# Mutating a nanobody against a FinO-like protein

The starting design is a 126-residue nanobody that sits with all three CDR loops against a fertility inhibition FinO-like protein from Acaryochloris.

Target sequence: MATAANIQITCKISEIPKSKIVNGLVEFYLTENNQAVIVRVKPKQFKKLTDHQFEYWAASIVGKLGPVNARGFELLNPGIQVYPRKPKAGEAPNPSSNQTNPPSTGKKNLTEGVHFG

Starting design: DVQLVESGGGLVQAGGSLRVSCAASGRTDDIYFMGWFRQAPGKEREFVAAILVVIDATYYADSVKGRFTISRDSAKNTVYLQMNSLKPEDTAVYYCAAVTRQYGNRYRRADKYEYWGQGTQVTVSS

Predicted complex (target, then binder):
């Protein structure tokens, strides 16, 4: 006999997840230690991940424990909140490295006018 | 690999309108952002507009907000930049860019885009 509880799950991310539209919702999967969480949010919620101007950021995705499936469980009624964070070791960009021509597939872009150095 | 080809640049009088296009081909299913940047002579390449492909959310530099509109035709894998109320200071080479990596909110930074077109010249005369 199990005790009834009110379970809330918080997932934290710092990258925009690969996602697709399914039945009008943005669907993506979060994983940790071979556990998967299925998240389905309205486009307005997903847009929060891109509407901010923070250089280094994280987001909390909070919801209720949902049905288990073959991949893990669904997060019910998910909400997204974005907040700033400090950069981790090795994340801060090196300013001198970002003035070269962008990588190209099949063609060199000769119109980048800023030299390195 | 993704290939980007811009078209539609040209000469236009101040106050006029012009539409530039960017056709994407290759492995386009993985594109997260497409955007437009521009570079005037003697200046740094600057952000103009971007679109988040999964939901078509759009973002603009303050200098073009209200005058320029980015849009996408998913059936043609083509992104457009409609430029209205053009000013001489809009004169630049306009570059289309795309990124496929799943990382931070950096659509305004040119160094975060993996793929670039050759650019199309837009010249606004007074």
């Amino acid at each position: 006999m199990a005790t009834a509880a009110n379970i809330q799950i918080t997932c934290k991310i710092s990258e925009i997840p690969k996602s697709k539209i399914v039945n009008g919702l943005v669907e993506f999967y979060l994983t940790e230690n071979n556990q998967a969480v299925i998240v389905r949010v309205k486009p307005k919620q997903f847009k929060k991940l891109t509407d901010h101007q923070f250089e280094y950021w994280a987001a909390s995705i909070v919801g209720k424990l949902g049905p288990v499936n073959a991949r893990g469980f669904e997060l019910l009624n998910p909400g997204i909140q974005v907040y700033p964070r400090k950069p981790k070791a090795g994340e801060a960009p090196n300013p001198s490295s970002n003035q070269t021509n962008p990588p190209s597939t099949g063609k060199k872009n000769l119109t980048e006018g800023v030299h390195f150095g | 690999d993704v290939q980007l080809v811009e078209s539609g640049g040209g000469l236009v009088q101040a106050g006029g309108s012009l539409r530039v296009s960017c056709a994407a081909s290759g492995r386009t299913d993985d594109i997260y952002f497409m955007g437009w940047f521009r570079q005037a002579p003697g200046k740094e390449r600057e952000f103009v507009a971007a679109i988040l492909v999964v939901i078509d959310a759009t973002y603009y530099a303050d200098s073009v907000k209200g005058r320029f509109t980015i849009s996408r035709d998913s059936a043609k894998n083509t992104v457009y930049l409609q430029m209205n109320s053009l000013k001489p200071e809009d004169t630049a080479v306009y570059y289309c860019a795309a990124v496929t990596r799943q990382y931070g909110n950096r659509y305004r930074r040119a160094d975060k885009y993996e793929y670039w077109g050759q650019g199309t010249q837009v010249t606004v005369s007074s």

Numbering runs sequentially along each chain. In the binder's CDR1, Asp30 and Tyr32 engage target Lys18. In CDR2, Leu52, Val54 and Ile55 cover a patch that includes target Ile21, Pro43 and Phe46. CDR3 makes polar contacts with target Gln53 and Glu55.

All structures and outcomes here are computed, not measured. Each variant is compared with the parent sequence, the best design so far.

## Y32G, Y103F and D111E

With Y32G, Y103F and D111E installed, the nanobody is predicted to be a better binder, and it becomes the parent sequence. Gly32 gives up the tyrosine's contacts with target Pro17 and Lys18, and the pose shifts. In CDR3, residue 103 grazes target Trp57 instead of Ile16, while residue 111 has no steady contact either way. These contacts do not explain the gain.

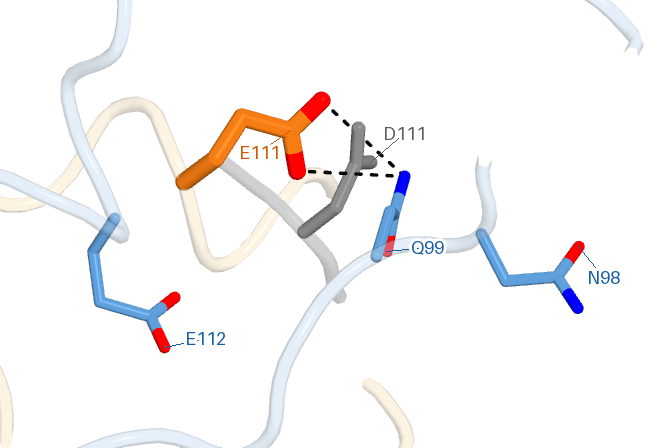
D111E is shown with the old side chain in gray, the new one in orange, and target Asn98, Gln99 and Glu112 in blue. Each close-up shows one of several predicted models, with close polar atoms joined by dashes; the discussion ignores those that don't recur across predictions.

## V54R and E111R

The predicted effect of V54R and E111R on binding is strongly unfavorable. No reliable pose emerges. Val54 normally nestles against target Ser19, Lys20, Ile21 and Phe46, a site that probably cannot accommodate a long, charged arginine. Glu111 has no steady contact to lose.

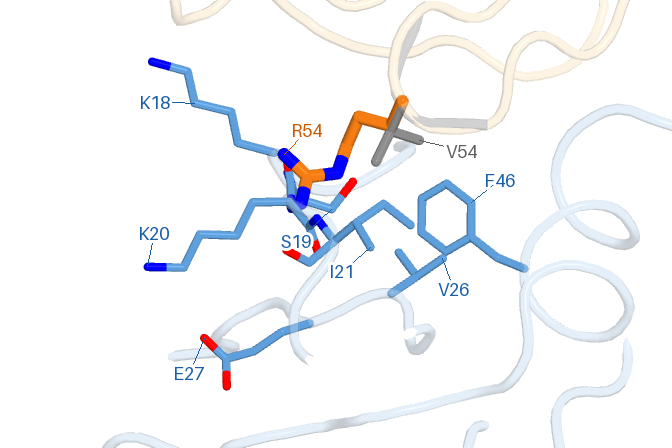
V54R is laid onto the parent pose beside target Lys18, Ser19, Lys20, Ile21, Val26 and Phe46.

## F33V and G104P

On this prediction, F33V and G104P would make binding much weaker. The binder cannot be placed with confidence. In the parent, CDR1's Phe33 rests on target Thr50, and CDR3's Gly104 skims target Ile16, Leu49, His52 and Trp57. Valine may be too short, or proline may distort the loop.

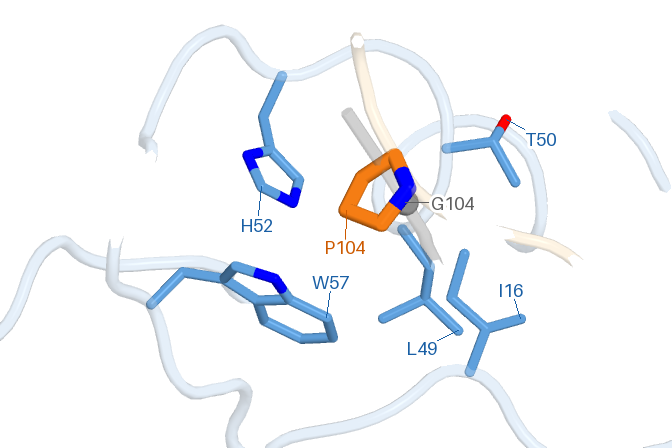
G104P is shown with target Ile16, Leu49, Thr50, His52 and Trp57.

## D30G and R106I

Following D30G and R106I, the nanobody is expected to bind less tightly. Gly30 loses the salt bridge to target Lys18, Ile106 loses a light touch on target Glu55, and the pose shifts. Removing charges that complement the target is a plausible cause.

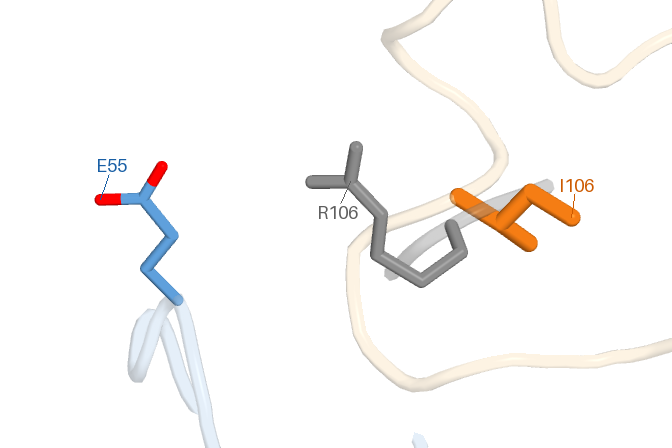
R106I is shown with target Glu55.

## V54M and R109Y

With V54M and R109Y, the design is predicted to be a far poorer binder. Its pose is uncertain. Methionine, though hydrophobic, may be too long for the Val54 site, and tyrosine cannot reproduce Arg109's salt bridge to target Glu55.

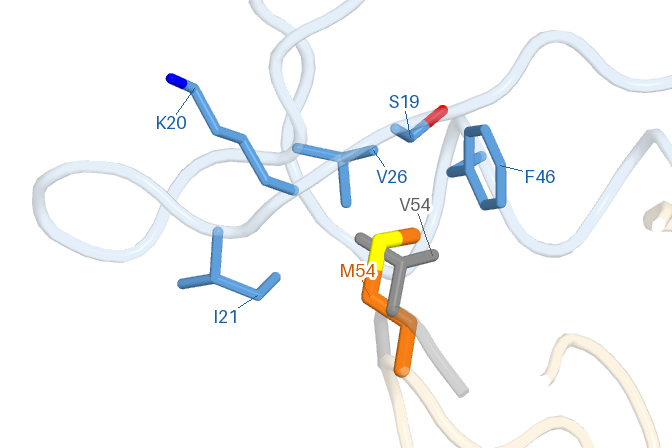
V54M is shown with target Ser19, Lys20, Ile21, Val26 and Phe46.

## Y107S and E111S

The computed effect of Y107S and E111S is unfavorable. Ser107 loses the tyrosine's slight contact with target Thr50, while residue 111 remains unengaged. Binder Asn105 also loses a hydrogen bond to the backbone of target Phe54, suggesting that the mutations disturb CDR3.

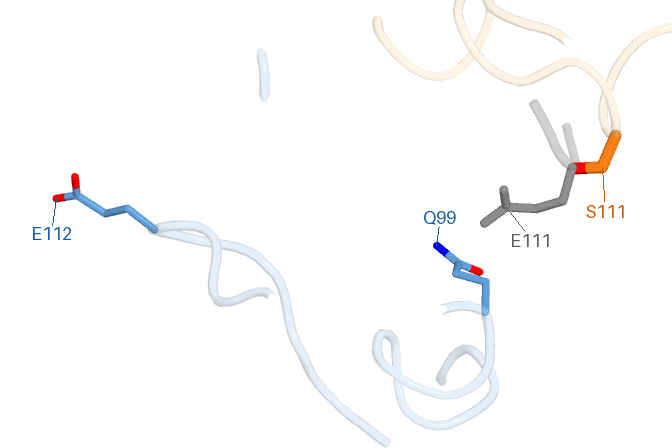
E111S is shown with target Gln99 and Glu112.

## Y59K and R109I

As modelled, Y59K and R109I would weaken binding. CDR2's Tyr59 packs against and hydrogen-bonds to target Thr50 and Asp51. Lysine keeps the Thr50 contacts and forms a salt bridge with Asp51, but brings its positive charge near target Lys47. Ile109 forfeits the salt bridge to target Glu55, and the shifted pose takes Leu52 off target Thr50.

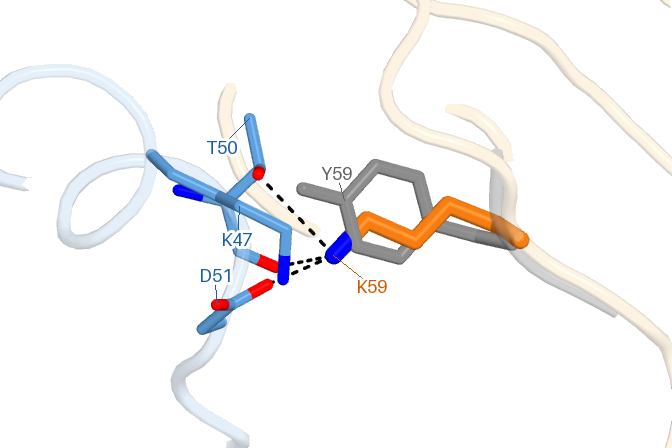
Y59K is shown with target Lys47, Thr50 and Asp51.

## F33W and R106K

After F33W and R106K, the nanobody is expected to bind about as tightly as the parent sequence, which is retained. Both mutations conserve side-chain character: Trp33 still lies against target Thr50, and Lys106 hydrogen-bonds to the backbone of target Glu55. In the shifted pose, Ile55 reaches target Phe46 and Gln102 bonds to target Ser19, perhaps offsetting Leu52's departure from target Thr50.

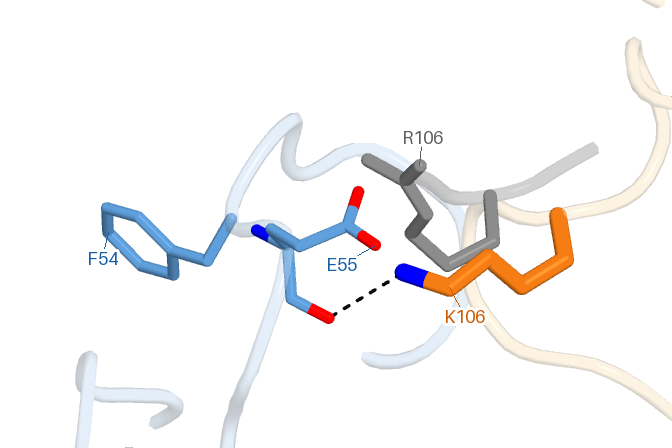
R106K is shown with target Phe54 and Glu55.

## Y59D and R109N

Carrying Y59D and R109N, the nanobody is predicted to be a much worse binder. Asp59 loses target Thr50 and Asp51, possibly repelled by the latter. Asn109 trades the salt bridge to target Glu55 for glancing contacts with target Pro95 and Thr100. The pose shifts, and although Arg106 pairs with target Glu91, Leu52 and Asn105 lose contacts.

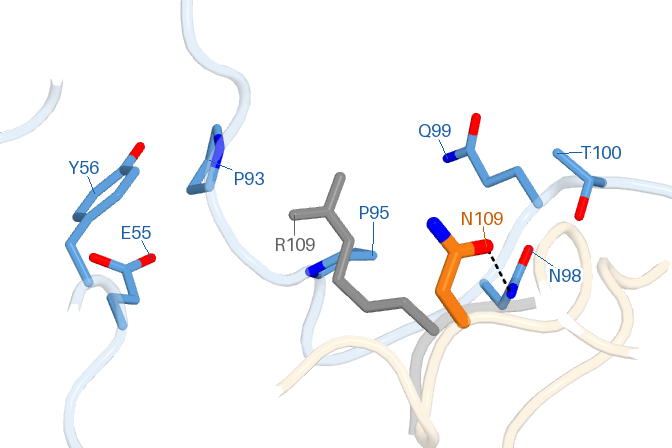
R109N is shown with target residues including Glu55, Tyr56, Pro95 and Thr100.

## Y107F and E114K

The predicted effect of Y107F and E114K is favorable, and both enter the parent sequence. Without its hydroxyl, ring 107 settles against target Thr50, which may suit a less polar partner. The pose shifts: Phe33 gains target Ile16 as Gln102 leaves it, Asn105 moves from target His52 and Gln53 to Ser14, and Arg101 nears the like-charged target Lys18. Residue 114 in CDR3 makes no steady contact but could contribute indirectly.

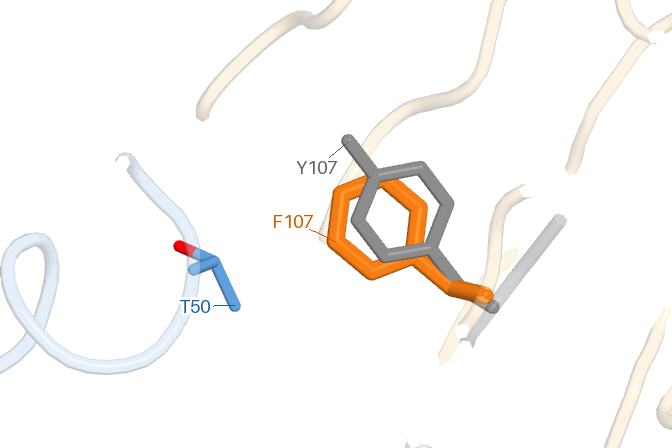
Y107F is shown with target Thr50.

## G32L and Y59L

On this prediction, G32L and Y59L would strengthen binding, and both are carried forward. Leu32 packs against target Ile16, where glycine offered nothing. Leu59 surrenders the tyrosine's hydrogen bonds and only brushes target Thr50. As the binder resettles, Ile55 reaches target Phe46, Phe107 reaches target Ile16, and Asn105 bonds to the backbone of target Trp57. Together these gains appear to outweigh the loss.

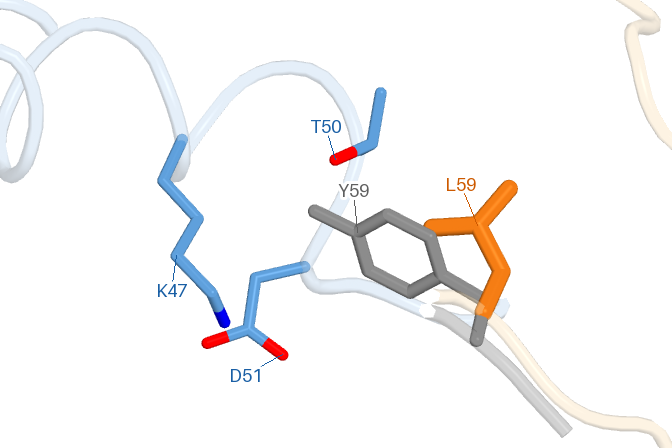
Y59L is shown with target Lys47, Thr50 and Asp51.

## N105S and F107S

Following N105S and F107S, the nanobody is expected to bind less tightly. Ser105 lacks the asparagine's hydrogen bonds to target Ser14 and Trp57, and Ser107 loses the ring's packing against target Ile16, Thr50, His52 and Trp57. The pose shifts and Arg108 loses its hydrogen bonds. New contacts from binder residues 101 to 103 with target Glu15 and Ile16 apparently fail to compensate.

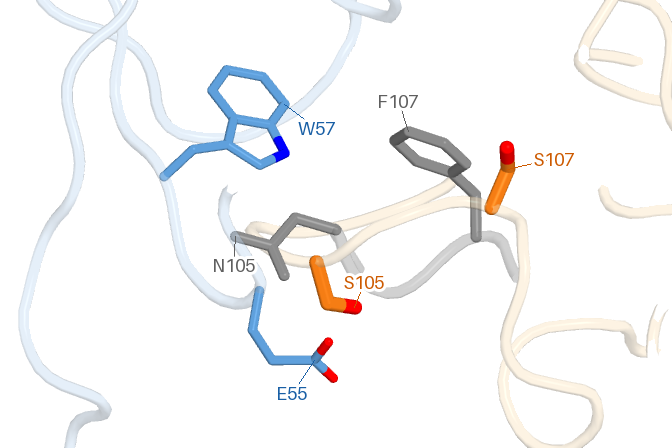
N105S and F107S are shown near target Glu55 and Trp57, with the old binder laid onto the new pose.

## R101L, R108Q and R109K

With R101L, R108Q and R109K installed, the design is predicted to be a far inferior binder. Leu101 leaves target Lys18, and Gln108 loses the hydrogen bonds to the target backbone at Thr50 and His52. Lys109 keeps its charge but not the salt bridge to target Glu55, suggesting that arginine's reach matters. Asn105 and Phe107 also lose contacts as the pose shifts.

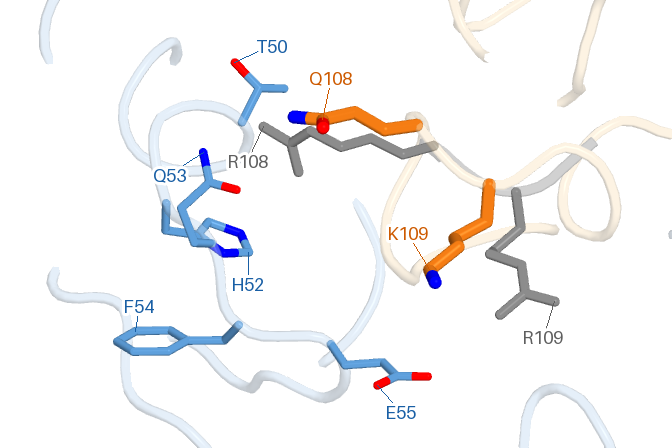
R108Q and R109K are shown with target Thr50, His52, Gln53, Phe54 and Glu55.

## A57P, R108N and R109H

The computed effect of A57P, R108N and R109H is strongly unfavorable. No dependable pose is found. Proline may strain CDR2 where Ala57 meets target Lys47, and the shorter side chains at 108 and 109 probably cannot replace the arginines' polar contacts.

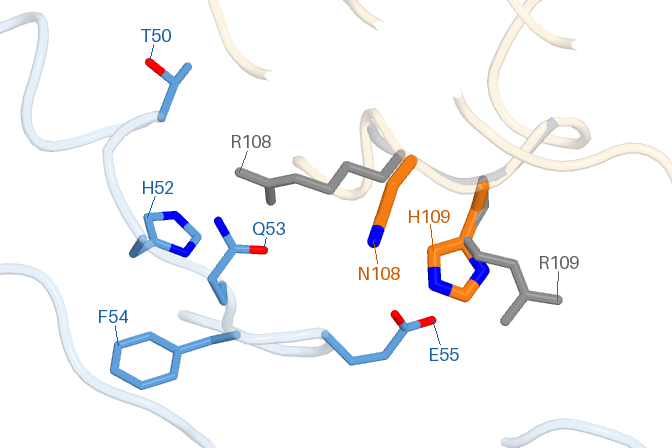
R108N and R109H are laid onto the parent pose beside target Thr50, His52, Gln53, Phe54 and Glu55.

## L59I and F107E

As modelled, L59I and F107E would make binding weaker. Ile59 packs more closely against target Thr50, but Glu107 loses all the ring's contacts, and the shifted pose breaks Arg108's hydrogen bonds. As with serine, a polar side chain at 107 seems a poor substitute for an aromatic one.

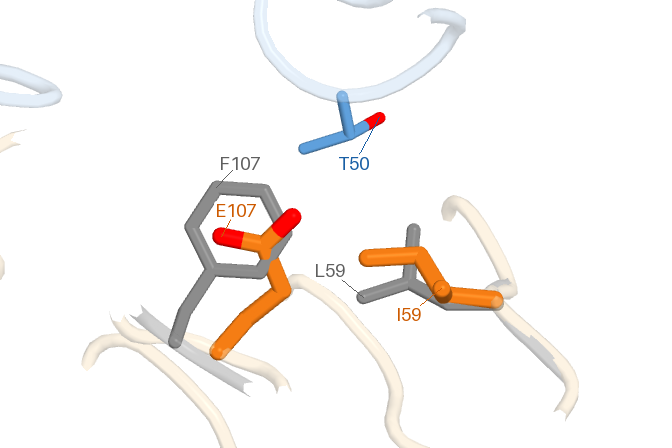
F107E and L59I are shown near target Thr50, with the old binder laid onto the new pose.

## V54P and N105S

After V54P and N105S, the nanobody is expected to bind far less tightly. Its placement becomes unreliable. Proline may reshape CDR2 beside target Ile21 and Phe46, while serine may again be too short for Asn105's hydrogen bonds.

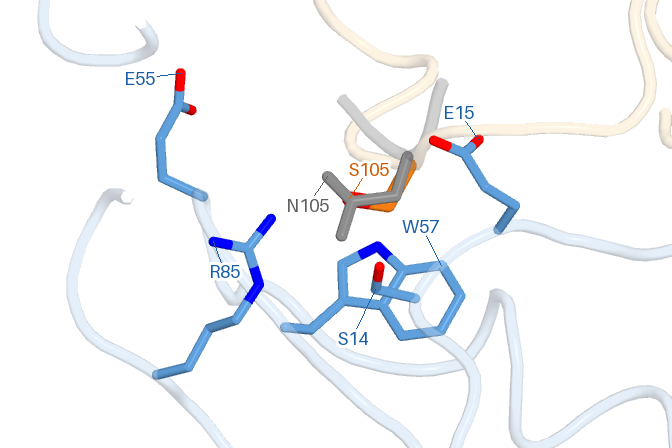
N105S is laid onto the parent pose beside target Ser14, Glu15, Glu55, Trp57 and Arg85.

## G104N and R106K

With G104N and R106K, the nanobody is predicted to be a much poorer binder. Asn104, like glycine, only grazes the target near Glu15. Lys106 loses the arginine's salt bridge to target Glu55 and approaches positively charged target Arg85, while the shifted pose takes Phe107 off target Trp57. R106K may have been tolerated alongside F33W because that parent lacked this salt bridge, though losing glycine's flexibility could also be responsible here.

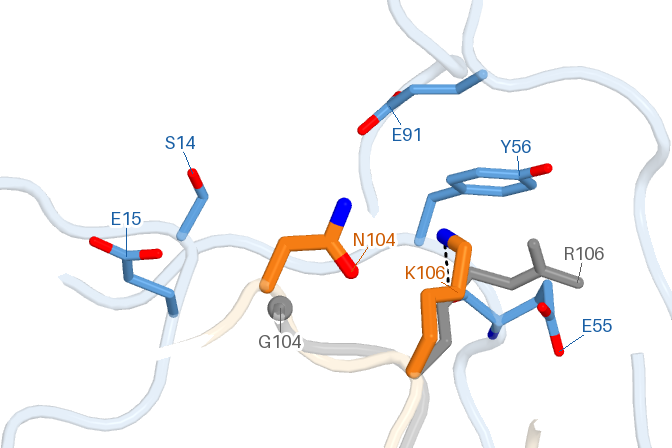
R106K and G104N are shown with target Ser14, Glu15, Glu55, Tyr56 and Glu91.

## What the target wants from a binder

The best design carries Y32L, Y59L, Y103F, Y107F, D111E and E114K relative to the start. It is predicted to bind far better, with a confidently modelled interface.

Final design: DVQLVESGGGLVQAGGSLRVSCAASGRTDDILFMGWFRQAPGKEREFVAAILVVIDATLYADSVKGRFTISRDSAKNTVYLQMNSLKPEDTAVYYCAAVTRQFGNRFRRAEKYKYWGQGTQVTVSS

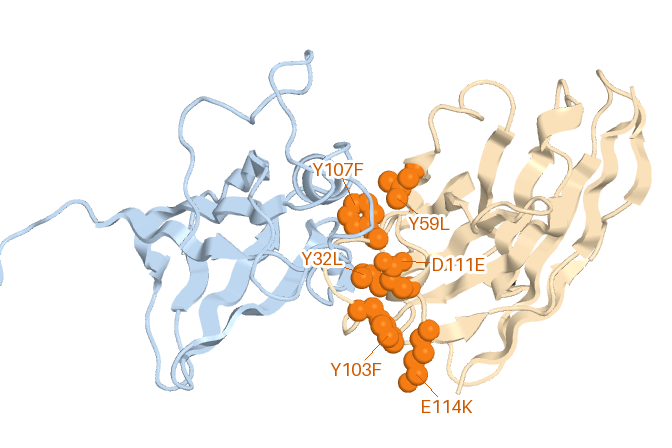
The final complex is shown with the target in pale blue, the binder in pale orange and the mutated side chains as orange spheres.

Because mutations came in groups, the roles of individual residues are inferences. The predictions favor hydrophobic packing: Leu32, Phe33 and Phe107 gather around target Ile16, with both rings also on target Thr50, while Leu52, Val54 and Ile55 cover target Phe46. Position 59 can do without its hydrogen bonds when packing improves elsewhere.

Around this core, they favor Asp30 opposite target Lys18, Arg106 and Arg109 opposite target Glu55, and Asn105 and Arg108 hydrogen-bonding to the target backbone. They disfavor long side chains at 54, small or charged ones at 107, aspartate at 59, prolines in the contacting loops, and replacement of Gly104, Arg108 or Arg109.